A binder at this site on RsmG, a 16S rRNA methyltransferase from Enterococcus, has to satisfy the backbone hydrogen-bonding groups of exposed strands while covering hydrophobic side chains that lie among charged ones. The candidate is a 65-residue minibinder. Every structure and binding outcome here comes from computation, not from experiment.

The target, possibly a single domain of the protein: DVYKRQSLYHDRAETFGQNPHFRASFDLVTARAVARLNVLAELCLPLAKQEGYFYALKAAKSEEELTEAKQAIALLGGKFLKEEAVTLPNVSDQRHIIVIQKKKPTPKKYPRKPGLPNKQPIK

The starting binder: MIKPESEMTPEERAESLRALNSPESQAILDFGRRQLGDGKRVALVAEVPPDAPLEVQRVIFVEEN

Computed backbone of the complex, before any changes:
Amino acid sequence: DVYKRQSLYHDRAETFGQNPHFRASFDLVTARAVARLNVLAELCLPLAKQEGYFYALKAAKSEEELTEAKQAIALLGGKFLKEEAVTLPNVSDQRHIIVIQKKKPTPKKYPRKPGLPNKQPIK
Amino acid sequence: MIKPESEMTPEERAESLRALNSPESQAILDFGRRQLGDGKRVALVAEVPPDAPLEVQRVIFVEEN
């Protein structure tokens, strides 16, 4: 195998989403966090390229969470594609991956200032 | 300001690596490789440290080919 380049960072996702080096630059943005989907979408979709993807790992299937986030996902330029169940090694509970594709540019307003997405999620 | 790995404390780096190496993180990254193939620029957004409050969310990983 060819060596892969890996970089670690320790900073707020909102800061990355407004940084021209990182904004709209990823083929895939993954999130494993307990935040609600509309919050995660604001953190992640600004980072994805046009036609790139945002995957969210969730502990449980939630039709209500998807419904709640539908407007935020569309506003941020995303389109929900599917939710797929996955089983992890040595984890008894099933996990779910929500797959969203970036179809339109995210408005420059988003992501908002660090902390605001969590305090005032997009409805 | 985005803090590069060279400016992280040893504790911050260890916490970020634990988050990256967790089964959940590796599973979603592996799923992405299976769906999209190699050679993609991939980010992982996670709480760091892993037990941090929800409002503390970080980009902890960037993979480039």

Each step makes one edit to the reference, meaning the best design so far.

The edit I2F would impair recognition of the target. True? Not true; predicted recognition stays about level. In the binder's opening loop, I2 rests against target Y9, F16, N19 and F22. Phenylalanine keeps the aromatic neighbours, loses N19, and touches target D11 instead of hydrogen-bonding to it through the backbone. Either hydrophobic side chain seems to serve, and I2 stays.

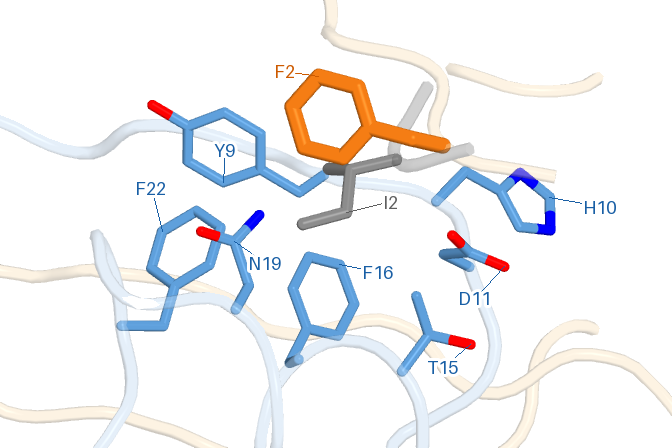
I2F is shown with the old side chain gray, the new one orange, and target residues including Y9, F16 and F22 blue. Each close-up shows one of several predicted models, with close polar atoms joined by dashes; some don't hold up in repeat predictions, and the text doesn't count them.

How would you characterise the impact of S16Y on the bound state? The modelled bound state is essentially unaltered. Serine in helix 1 only grazes target Y9 and H10. Tyrosine settles against H10, but binder R58 loses its contact there, perhaps an even trade. S16 remains.

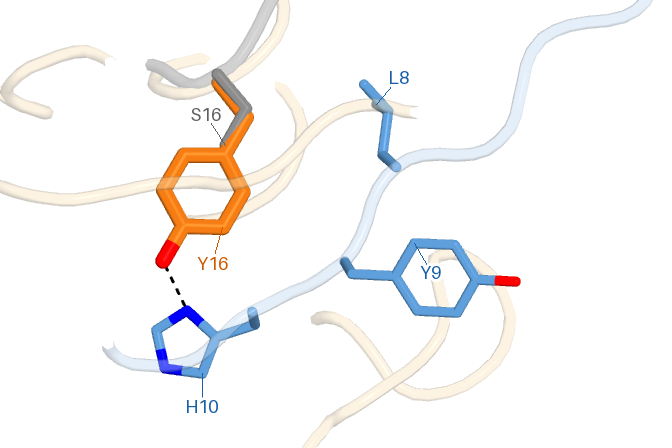
S16Y is shown beside target L8, Y9 and H10.

Should I prioritize F61H when choosing which binders to make? No particular reason; predicted binding hardly changes. This strand 2 position exchanges target Q6 for S7, Y9 and F26, while binder E63 loses its salt bridge to target K4. The gains may offset the losses, and the edit is set aside.

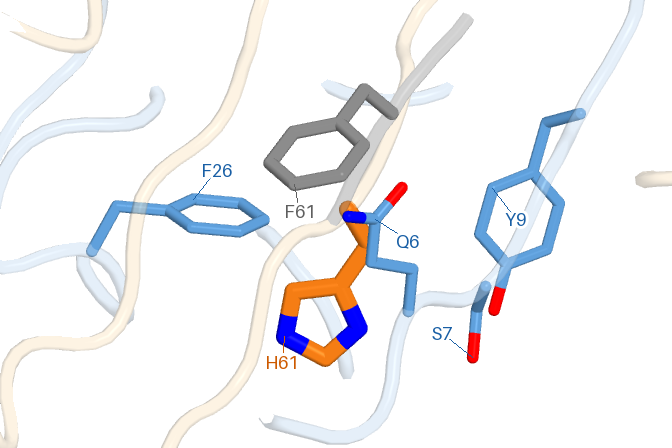
F61H is shown with target Q6, S7, Y9 and F26.

Should R41I be avoided? Not necessarily; it is predicted to be neutral. In the loop before strand 1, isoleucine gives up arginine's hydrogen bond to target S25 but keeps the contact with F26 and the backbone bonds to D27 and L28. Much of the grip here probably comes from the main chain. The reference is unchanged.

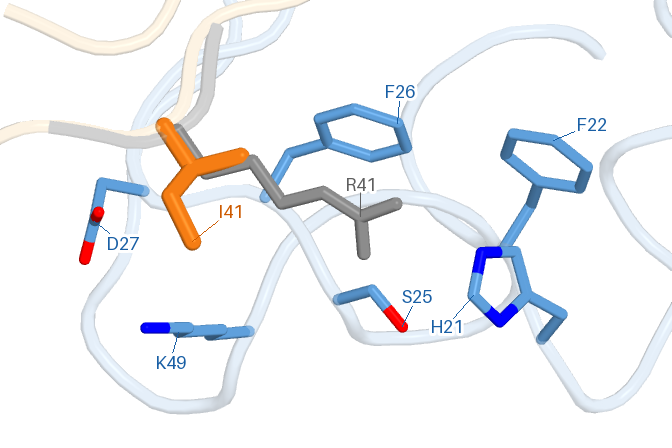
R41I is shown near target S25, F26 and D27.

Is binding lower or higher after M8A? Neither; computed binding is essentially the same. Methionine in the opening loop lies against target L8 and H10, whereas alanine makes no lasting contact. A new hydrogen bond from binder S16 to target H10 may compensate. M8 is retained.

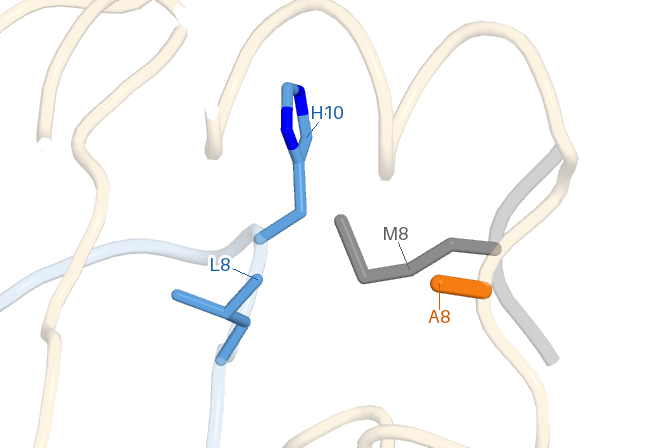
M8A is shown beside target L8 and H10.

The edit R41K would impair recognition of the target. True? Not true; recognition is predicted to improve. Lysine keeps the positive charge and all of arginine's contacts with target S25 through L28, so the local contacts do not explain the gain. Elsewhere, binder S16 bonds to the backbone of target Y9, and binder V48 and V56 meet target H10 and R12 respectively, while the opening loop loses backbone hydrogen bonds. The R41K design becomes the reference.

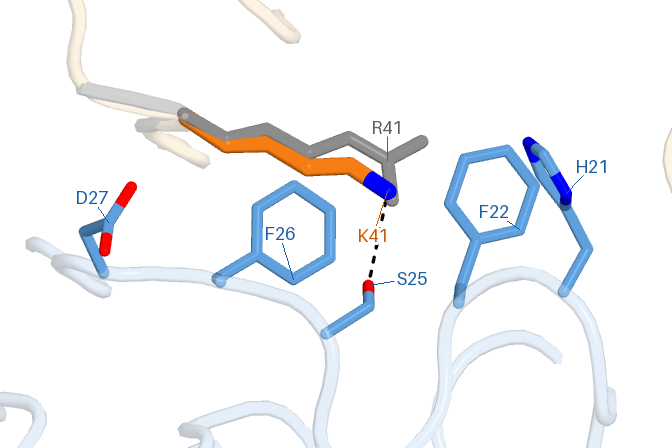
R41K is shown near target S25, F26 and D27.

What does E63D do to the bound state? It is predicted to destabilise it. Glutamate on strand 2 forms a salt bridge with target K4 and a hydrogen bond with Q6, while aspartate merely touches Q6. The charge is the same, so the likely problem is reach, as aspartate is one methylene shorter. E63 stays.

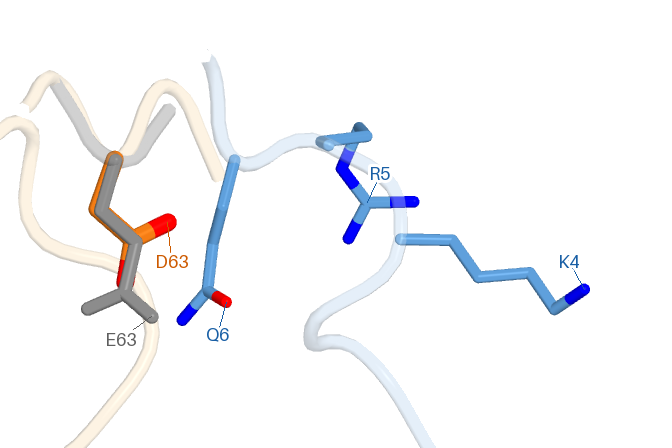
E63D is shown with target K4, R5 and Q6.

Does S25N deserve priority among binders to make? No; predicted binding falls. Both side chains at this helix 2 position only brush target R32, which leaves the drop locally unexplained. Farther away, the opening loop gains contacts, but binder S16 and K41 lose their hydrogen bonds to target Y9 and S25 respectively. The edit is dropped.

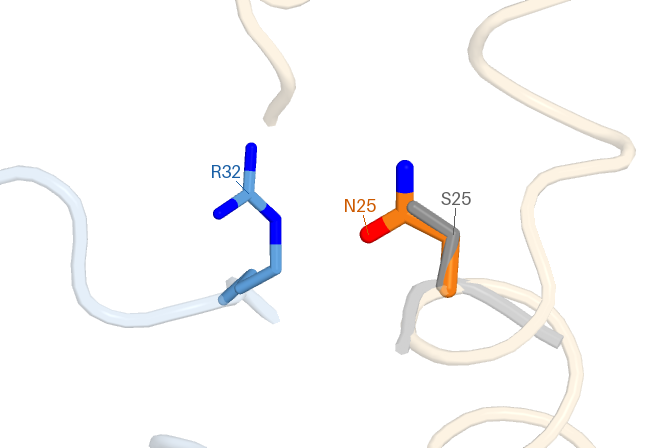
S25N is shown beside target R32.

Should E5L be avoided? Yes, modelled binding drops. Glutamate in the opening loop hydrogen-bonds through its side chain to the backbone of target L8. Leucine still touches L8 and forms a main-chain bond instead, which apparently does not make up for the carboxylate. E5 remains.

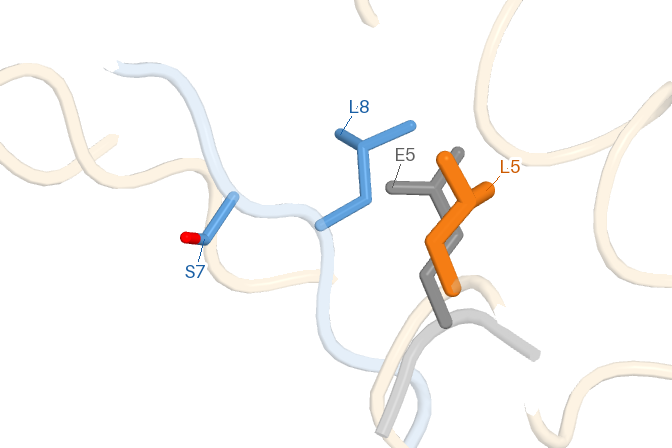
E5L is shown with target S7 and L8.

Is binding lower or higher after E64F? Much lower, by prediction. E64 on strand 2 pairs its backbone with target R5, whereas phenylalanine loses that bond and lies against target Y3 and L28. Binder S16 and K41 also lose hydrogen bonds, although the opening loop gains some. The ring may reach hydrophobic neighbours at the expense of strand pairing, and E64 stays.

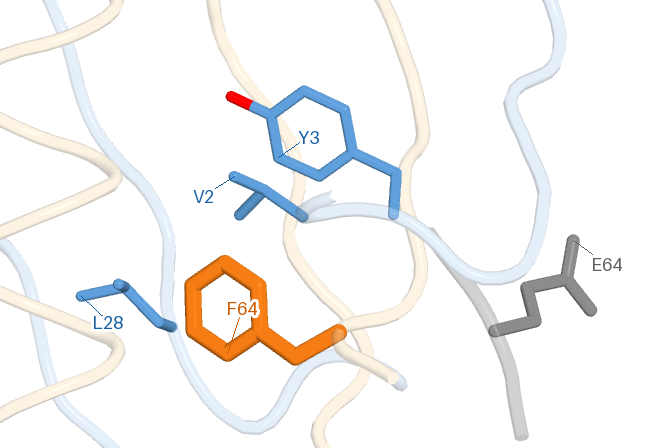
E64F is shown near target V2, Y3 and L28, with the old binder overlaid on the new pose.

The edit L36E would impair recognition of the target. True? True, predicted recognition is impaired. Leucine on helix 2 covers target L28 and Y53. Glutamate keeps Y53 and hydrogen-bonds to target Y55, but leaves L28. Placing a charge on this hydrophobic patch probably costs more than the new bond returns. L36 is retained.

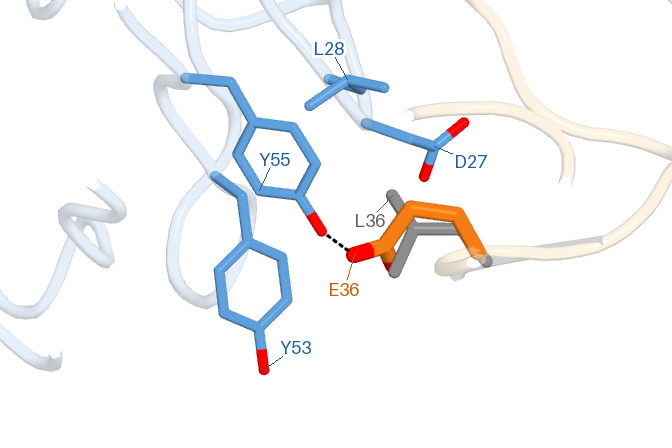
L36E is shown with target L28, Y53 and Y55.

How does E63M affect the bound state? The modelled complex is destabilised. Methionine forms a backbone bond with target R5 but loses glutamate's salt bridge to K4 and hydrogen bond to Q6. Taken with E63D, this suggests that neither length nor charge is enough alone. The reference stands.

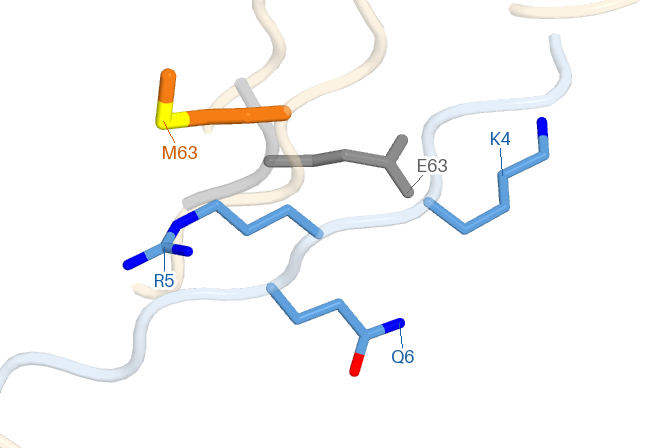
E63M is shown with target K4, R5 and Q6.

Should I prioritize F61Y? Yes; predicted binding rises. Tyrosine preserves the ring's contact with target Q6 and adds a hydrogen bond to it, as binder E63 lets go of Q6. Binder E47 also gains bonds to the backbone of target V34 and A35. Histidine left Q6, so the benefit may come from adding a polar group while keeping the ring in place. F61Y joins R41K in the reference.

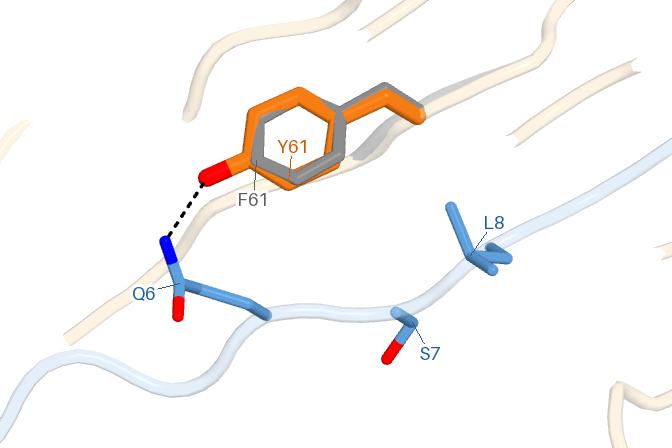
F61Y is shown beside target Q6, S7 and L8.

Should K3I be avoided? Yes, computed binding drops sharply. K3 in the opening loop bonds through its backbone to target D11, whereas isoleucine only skims that stretch. Binder E5, E15 and E47 also lose side-chain hydrogen bonds to target L8, H10 and A35 respectively. A branched hydrophobic residue may reshape the loop and disturb its surroundings. K3 stays.

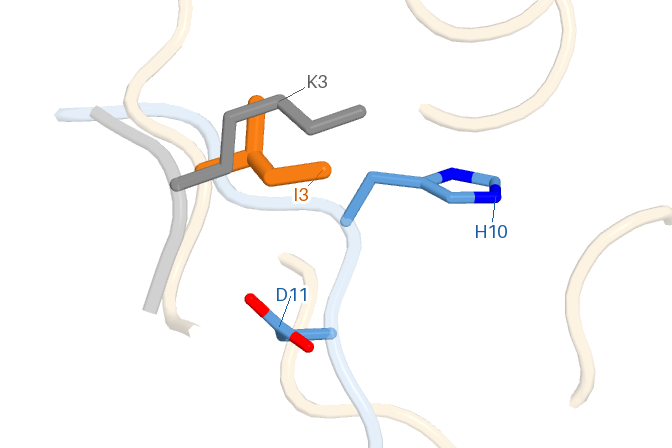
K3I is shown near target H10 and D11.

Is binding lower or higher after I28L? Neither; it is predicted to be about the same. Isoleucine on helix 2 sits on target T30, Y55 and L57. Leucine keeps these and also reaches target A31, R32 and I97. Either isomer seems to cover the patch adequately, so wider contact need not help. I28 remains.

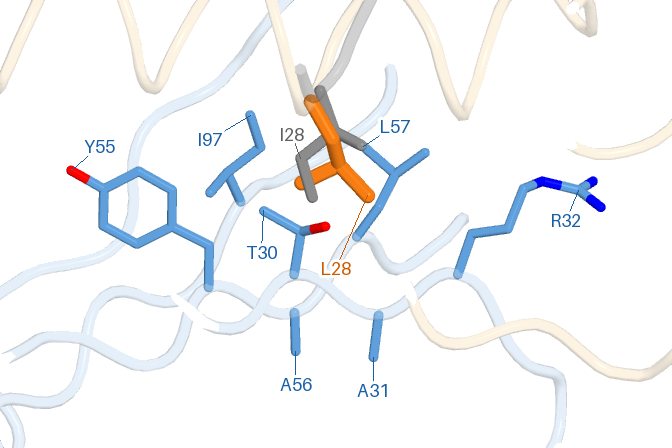
I28L is shown among target T30, A31, R32, Y55, L57 and I97.

The edit L17R would impair recognition of the target. True? Not true; modelled recognition holds steady. Both residues at this helix 1 position lean on target L8, with arginine's aliphatic stem plausibly standing in for leucine. L17 is retained.

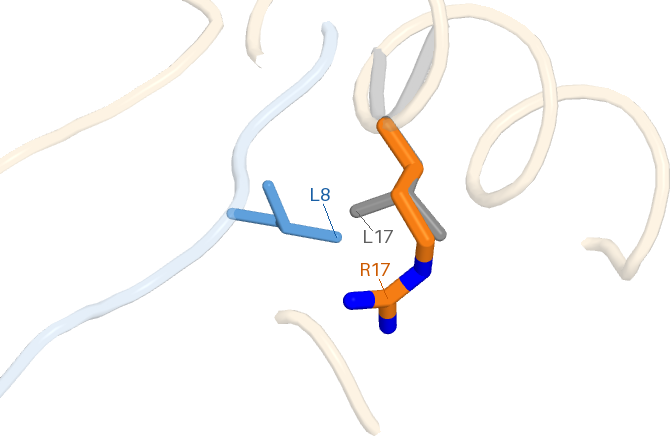
L17R is shown beside target L8.

How would you characterise the impact of E63Y on the bound state? It is predicted to be strongly destabilised. Tyrosine lies against target R5 and forfeits the salt bridge to K4. Contacts also shift near the binder's N-terminus, where K3, E5 and E15 lose hydrogen bonds while M1 and I2 gain them. This rearrangement may compound the lost charge pairing. The edit is dropped.

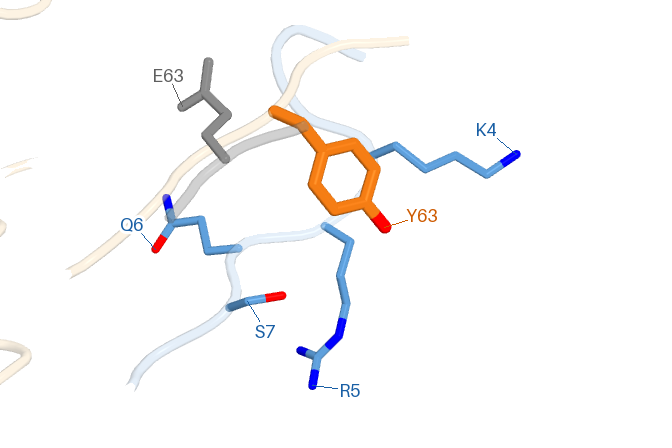
E63Y is shown with target K4, R5, Q6 and S7.

The best design overall is R41K/F61Y, with a confidently modelled interface and far better predicted binding than the start.

Its sequence: MIKPESEMTPEERAESLRALNSPESQAILDFGRRQLGDGKKVALVAEVPPDAPLEVQRVIYVEEN

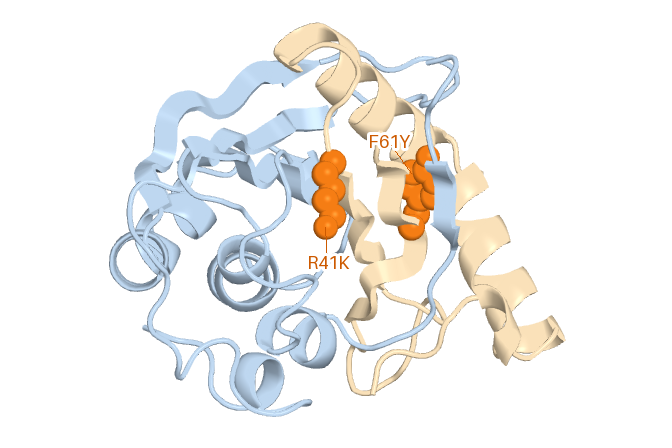
The whole final complex shows the target in pale blue, the binder in pale orange, and the R41K/F61Y side chains as orange spheres.

The predictions favor a binder built on backbone pairing. Binder K41, A43 and V45 run along target D27 to R32, and strand 2 runs along target R5 to A13. Helix 2 supplies hydrophobic cover through I28, F31 and L36, with leucine also acceptable at 28.

Among the side chains tried, the predictions favor lysine at binder position 41, tyrosine at 61 to bond with target Q6, and glutamate at 63 to reach target K4. Every replacement at 63 loses that salt bridge and lowers predicted binding, although F61H loses it at no net cost. They also favor keeping binder K3, E5 and, for unclear reasons, S25.

Binder positions 2, 8, 16 and 17 tolerate the edits tried without benefiting. The changes predicted to hurt include a negative charge at 36, hydrophobic replacements at 3 and 5, and aromatic rings at 63 and 64.